Interviewer: The target is the protein component of ribonuclease P, from candidate phyla bacteria.

Target sequence: MIAKKHRFYGQGGIRYINRKGSTVRGSLFTVRYVPNKRPASYRAAVVVSKKVTKSAPKRNRIRRRLYELMRTEMGARVLGYDIVIIVFSDKLATMPPQELKAHLSEVLAQVGATS

Starting nanobody, numbered sequentially: QVQLVESGGGPVEAGGSLRLSCAASGRTDDIDLMAWFRQAPGKEREFLSVLFWSDGATSIADSVKGRFTMSRDPAKITVYLQMNGLKPEDTAVYYCAAFELPYDGDDDDGDDEDDWGQGTQVTVSS

Designer: All structures and binding effects here are model predictions, not experimental findings.

Interviewer: The first step makes F52H and Y103E in the nanobody. Phe52 in CDR2 rests on the target's Thr30, Arg32 and Ile86, and Tyr103 in CDR3 on its Gly12. What happens?

Designer: Computed binding goes up, and this becomes the current lead. His52 hydrogen-bonds to Thr30 and lies against Thr23 and Arg32, while Glu103 forms a salt bridge with the target's Arg15, which the binder's Asp32 gives up. Either new polar pairing could be responsible.

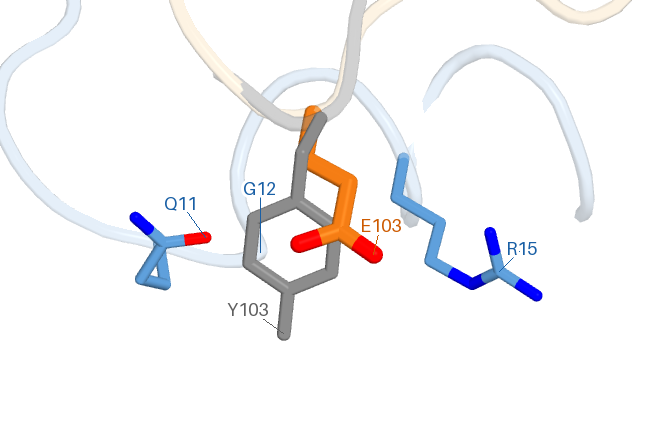
Y103E beside the target's Gln11, Gly12 and Arg15, with the old side chain gray, the new one orange and target residues blue. Each close-up shows one of several predicted models, with close polar atoms joined by dashes; only those that persist from model to model count as bonds in the text.

Interviewer: What about L33K with D55N? Leu33 in CDR1 touches the target's Phe88, and Asp55 pairs with its Arg32 and hydrogen-bonds to Thr23.

Designer: The result is far inferior by the score, with no reliable placement of the nanobody. Putting charge against an aromatic ring or removing a salt bridge could each be costly.

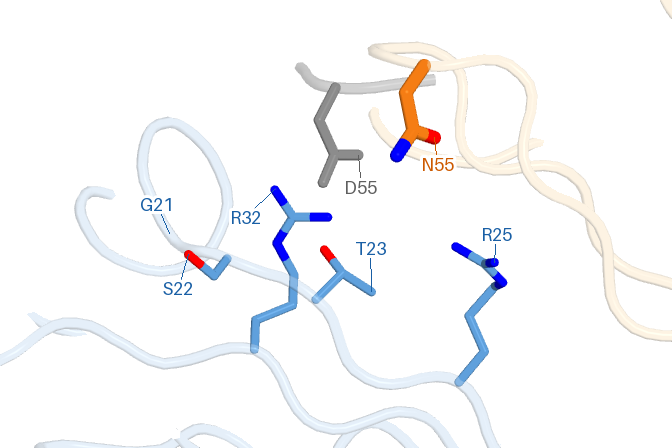
D55N with the target's Thr23, Arg25 and Arg32.

Interviewer: Next come D30T and D108Q. Asp30 grazes the target's Arg15 and Arg19, and Asp108 has a salt bridge to its Arg63.

Designer: The modelled interaction gets stronger, so both replacements join the current lead. Thr30 holds no lasting contact and Gln108 only brushes Arg63. Elsewhere, the binder's Phe99 reaches the target's Phe88, and Glu103 gains a backbone hydrogen bond with its Gly13, so the benefit may be indirect.

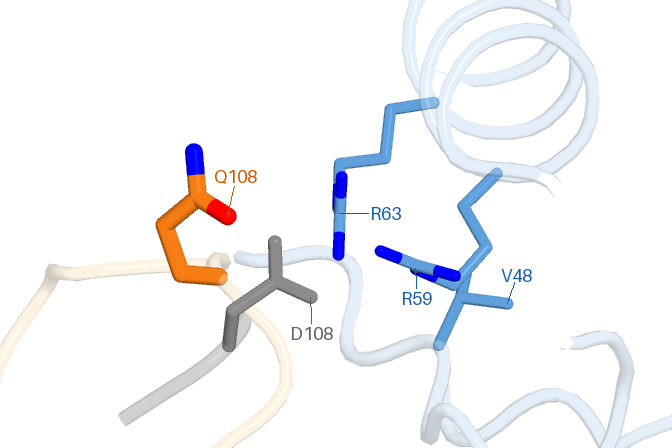
D108Q near the target's Val48, Arg59 and Arg63.

Interviewer: And S54N with G105P? Ser54 hydrogen-bonds to the target's Asn18 backbone and Arg32, and touches Arg19. Gly105 hardly reaches its Phe8 and Ile14.

Designer: This design is superior by the score and takes over as the current lead. Asn54 keeps only the Asn18 bond, but Pro105 settles against the target's Phe8, Ile14 and Ala45. The binder's Leu101 gains contact with Ile14, and Gln108 bonds to the target's Val48 backbone. Proline plausibly fills a hydrophobic patch while stiffening CDR3, though its share isn't isolated.

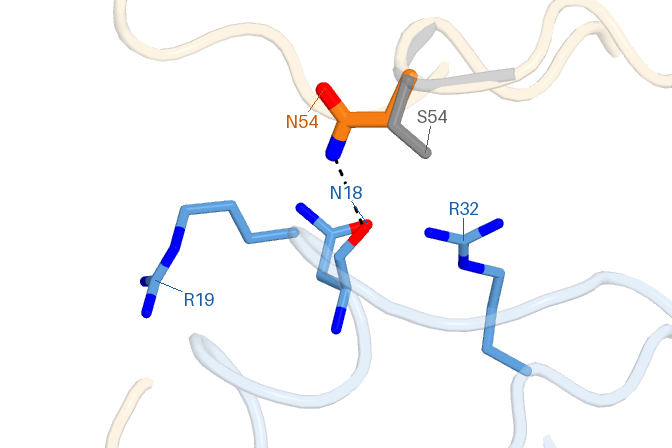
S54N with the target's Asn18, Arg19 and Arg32.

Interviewer: Now S59T and E113T. Ser59 lies against the target's Arg25 and bonds to its Gly26 backbone, while Glu113's backbone bonds to its Lys51.

Designer: Computed binding goes down. Thr59 trades serine's contacts for one with the target's Thr30, and Thr113 only skims Lys50 and Lys51. Either lost hydrogen bond may matter.

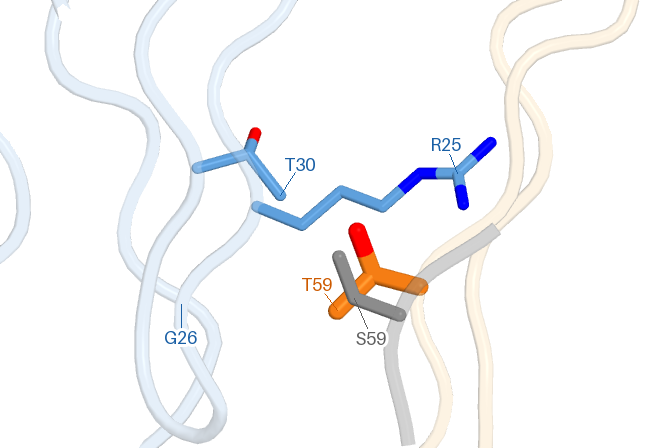
S59T near the target's Arg25, Gly26 and Thr30.

Interviewer: Suppose L33K comes with D109P. Leu33 contacts the target's Phe88, and Asp109 touches its Lys50 and forms a salt bridge with Arg59.

Designer: The modelled interaction gets much weaker, and no dependable pose emerges. Both designs with Lys33 behave this way, suggesting the position needs hydrophobic character, although each also removes a salt bridge.

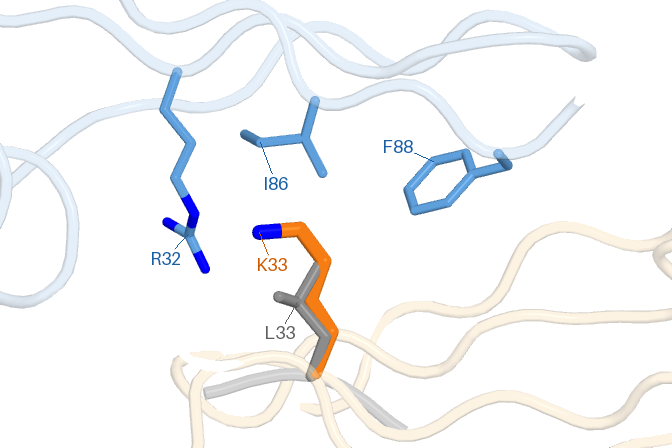
L33K with the target's Arg32, Ile86 and Phe88.

Interviewer: How do A57V and S59T fare? Ala57 sits on the target's Thr23, and Ser59 engages its Arg25 and Gly26.

Designer: They are inferior by the score. Val57 adds contact with Arg25, but Thr59 again shifts to the target's Thr30 and loses the Gly26 bond. That repeated loss casts suspicion on threonine, whose branched side chain may fit poorly.

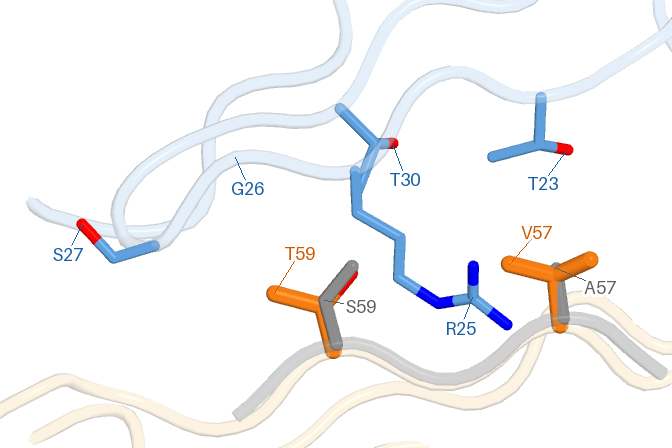
A57V and S59T beside the target's Thr23, Arg25, Gly26 and Thr30.

Interviewer: Take D32N and L101N. Asp32 hydrogen-bonds to the target's Asn18, and Leu101 nestles among its Ile14, Asn18 and Ile86.

Designer: Computed binding drops sharply. Asn32 still touches Asn18 but loses the bond. Asn101 bonds to Asn18 and the target's Arg15 backbone, yet leaves both isoleucines. Those new bonds probably cannot repay the lost hydrophobic packing.

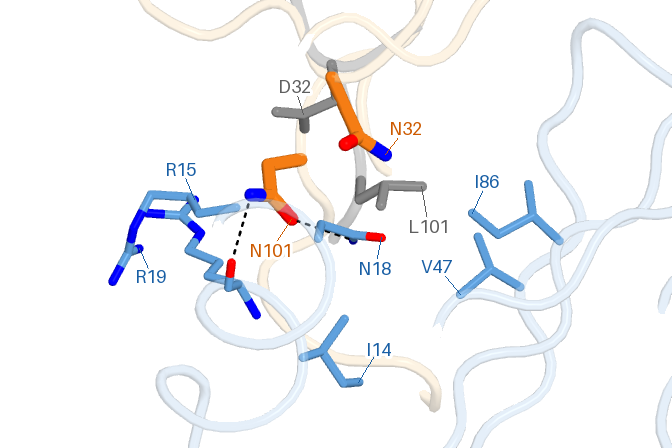
L101N and D32N with the target's Ile14, Arg15, Asn18 and Ile86.

Interviewer: What of S59D with D109Q? Ser59 meets the target's Arg25 and Gly26, and Asp109 its Lys50 and Arg59.

Designer: By the score, this is far inferior. Asp59 preserves serine's contacts, whereas Gln109 has no steady partner. Losing the Arg59 salt bridge is a likely cause, but the binder's His52 and Asp55 also lose hydrogen bonds, so Asp59 may contribute.

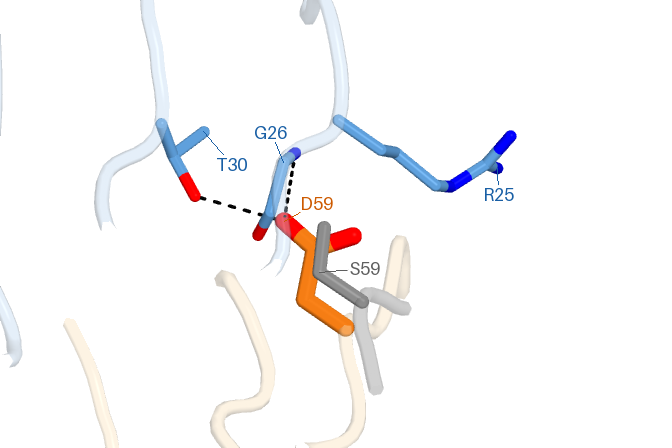
S59D near the target's Arg25, Gly26 and Thr30.

Interviewer: Then there are N54F and D112S. Asn54 bonds to the target's Asn18 backbone, and Asp112 leans on its Lys50.

Designer: Computed binding stays about level, and the current lead is unchanged. Phe54 lies against the target's Asn18 and Arg19, and Ser112's backbone bonds to its Lys51. Both positions may be tolerant, or the effects may cancel.

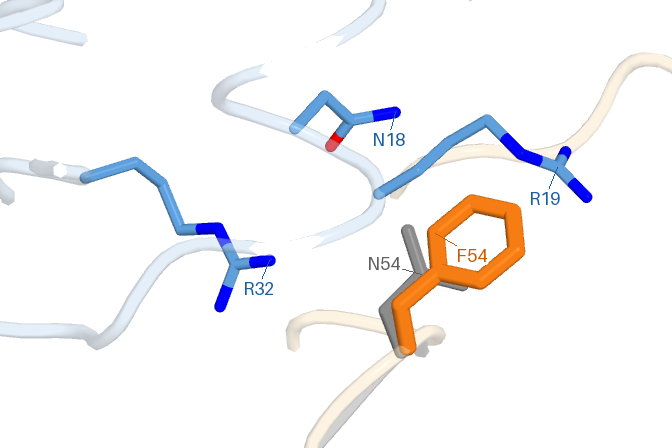
N54F with the target's Asn18, Arg19 and Arg32.

Interviewer: And L101F with D104V? Leu101 contacts the target's Ile14, Asn18 and Ile86, while Asp104 just grazes its Gly10.

Designer: The modelled interaction weakens greatly, and the nanobody shifts position. Phe101 lies on the target's Asn18 and Arg19, away from the isoleucines, and Val104 touches its Gln11. Since asparagine also loses those isoleucines, the site seems to need leucine's shape as well as its hydrophobicity.

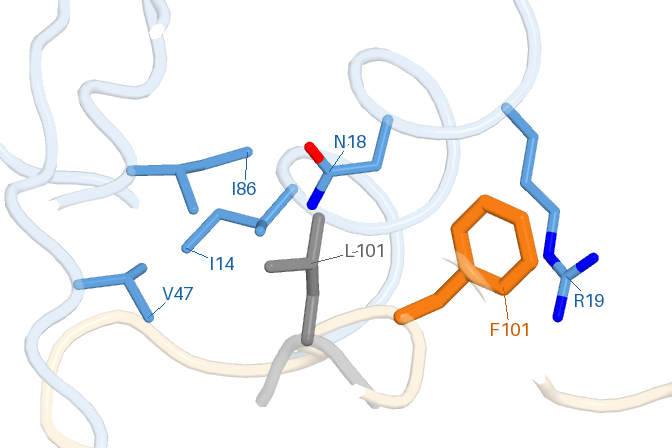
L101F among the target's Ile14, Asn18, Arg19 and Ile86.

Interviewer: Consider H52F and Q108E. His52 bonds to the target's Thr30 and touches Thr23 and Arg32. Gln108 bonds to its Arg63 and the backbone of Val46 and Val48.

Designer: Computed binding goes down a long way. Phe52 regains its original packing but cannot hydrogen-bond to Thr30. Glu108 forms salt bridges with the target's Arg59 and Arg63 yet loses the backbone bonds. Glutamine's amide can donate hydrogen bonds and a carboxylate cannot, which may matter more here than charge.

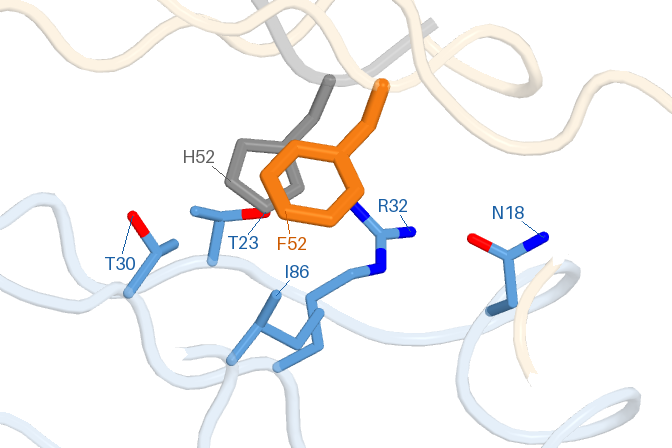
H52F with the target's Thr23, Thr30, Arg32 and Ile86.

Interviewer: What follows from F99V and P105L? Phe99 spans the target's Ser49, Lys51 and Phe88, and Pro105 its Phe8, Ile14 and Ala45.

Designer: The pair is much inferior by the score. Val99 scarcely reaches Lys51, and Leu105 loses Phe8. Valine seems too short for the span, and leucine lacks proline's backbone restraint.

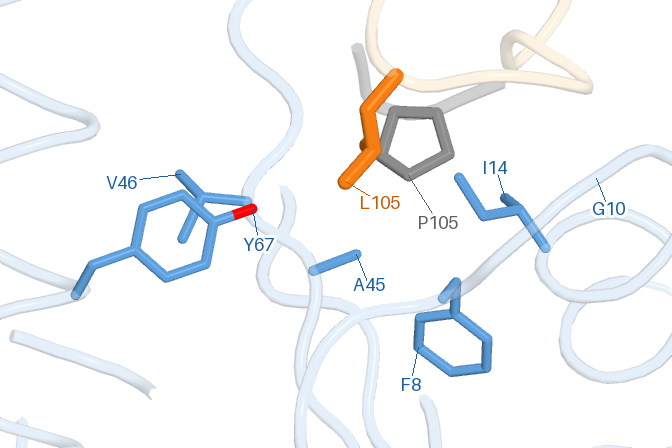
P105L beside the target's Phe8, Ile14 and Ala45.

Interviewer: Next are H52Q and T58Q. His52 contacts the target's Thr23, Thr30 and Arg32, and Thr58's backbone bonds to its Arg25.

Designer: The modelled interaction gets weaker. Gln58 keeps that backbone bond, while Gln52 stays on Arg32 but bonds to the target's Asn18 instead of Thr30. Histidine may suit this spot by combining a flat ring with hydrogen bonding.

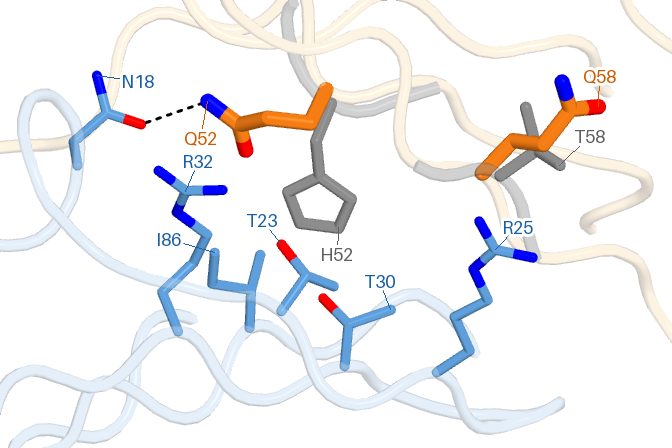
H52Q and T58Q with the target's Asn18, Arg25, Thr30 and Arg32.

Interviewer: How about P105F with Q108L? Pro105 covers the target's Phe8, Ile14 and Ala45, and Gln108 bonds to its Val46, Val48 and Arg63.

Designer: Computed binding falls. Phe105 reaches the target's Arg7 and Tyr67 but leaves Ile14, as does the binder's Leu101. Leu108 has just a backbone bond to Val48. The added bulk apparently doesn't make up for the lost Ile14 packing and amide bonds.

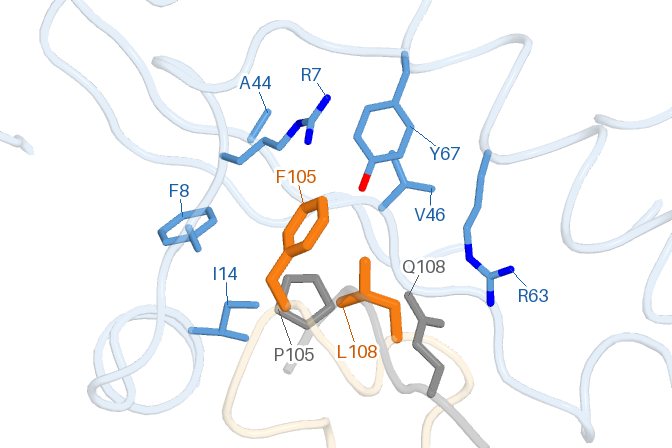
P105F and Q108L near the target's Phe8, Ile14, Val46, Arg63 and Tyr67.

Interviewer: And S59W with P102W? Ser59 touches the target's Arg25 and Gly26, and Pro102 rests on its Val47.

Designer: The score rates this far inferior. Trp59 makes new contacts with the target's Ser27, Thr30 and Phe88, but Trp102 leaves Val47 and only brushes Ile14. The binder's Leu101 loses Ile14 and Glu103 loses Arg15, suggesting that the added bulk unsettles CDR3.

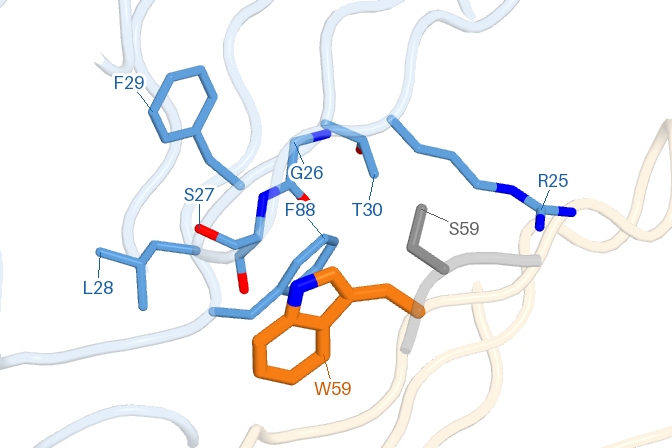
S59W with the target's Gly26, Ser27, Thr30 and Phe88.

Interviewer: What do P105G and D112N do? Pro105 sits on the target's Phe8, Ile14 and Ala45, and Asp112 on its Lys50.

Designer: The modelled interaction becomes weaker. Gly105 makes only faint contact with Ile14 and Ala45, and Asn112 has no stable partner. This fits proline supplying both packing and rigidity, though Asn112 may share the cost.

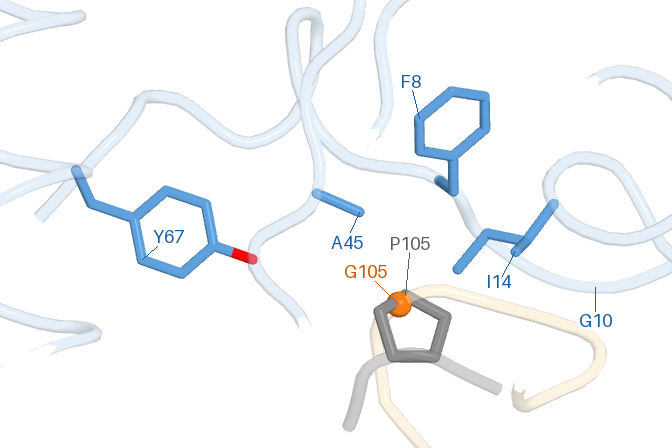
P105G beside the target's Phe8, Ile14 and Ala45.

Interviewer: Which design is best overall?

Designer: The current lead, carrying D30T, F52H, S54N, Y103E, G105P and D108Q. It is far superior to the start by the score, and its predicted interface is confident.

Its sequence is: QVQLVESGGGPVEAGGSLRLSCAASGRTDTIDLMAWFRQAPGKEREFLSVLHWNDGATSIADSVKGRFTMSRDPAKITVYLQMNGLKPEDTAVYYCAAFELPEDPDDQDGDDEDDWGQGTQVTVSS

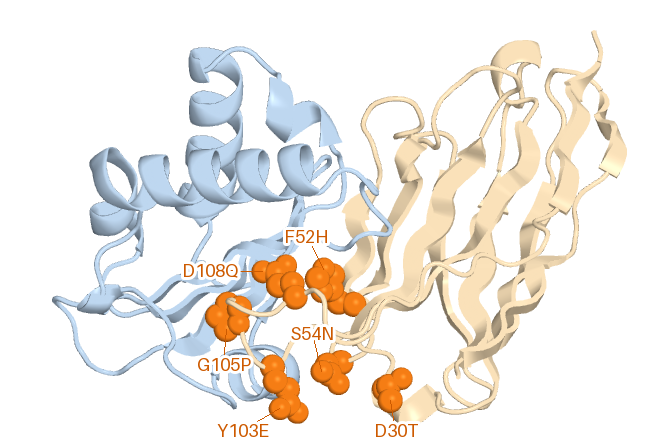
The final complex, with the target pale blue, the binder pale orange and side chains that differ from the start as orange spheres.

Interviewer: So what does this target want from a binder?

Designer: The predictions favor closely fitted hydrophobic side chains: Leu101 on the target's Ile14 and Ile86, Pro102 on Val47, Pro105 on Phe8, Ile14 and Ala45, and Leu33 and Phe99 on Phe88.

Around these, they favor the acidic Asp55, Glu103 and Asp109 facing the target's Arg32, Arg15 and Arg59. They also favor specific hydrogen bonds: His52 to the target's Thr30, a small Ser59 to its Gly26, and a neutral Gln108 to its Val46 and Val48 backbone. Binder positions 54 and 112 look more flexible.

They disfavor lysine at binder position 33, polar or aromatic substitutes for Leu101, shrinking Phe99, replacing either proline, and adding an acid at 108 just because arginines are near. Since the replacements come in pairs, each single-position preference remains an inference.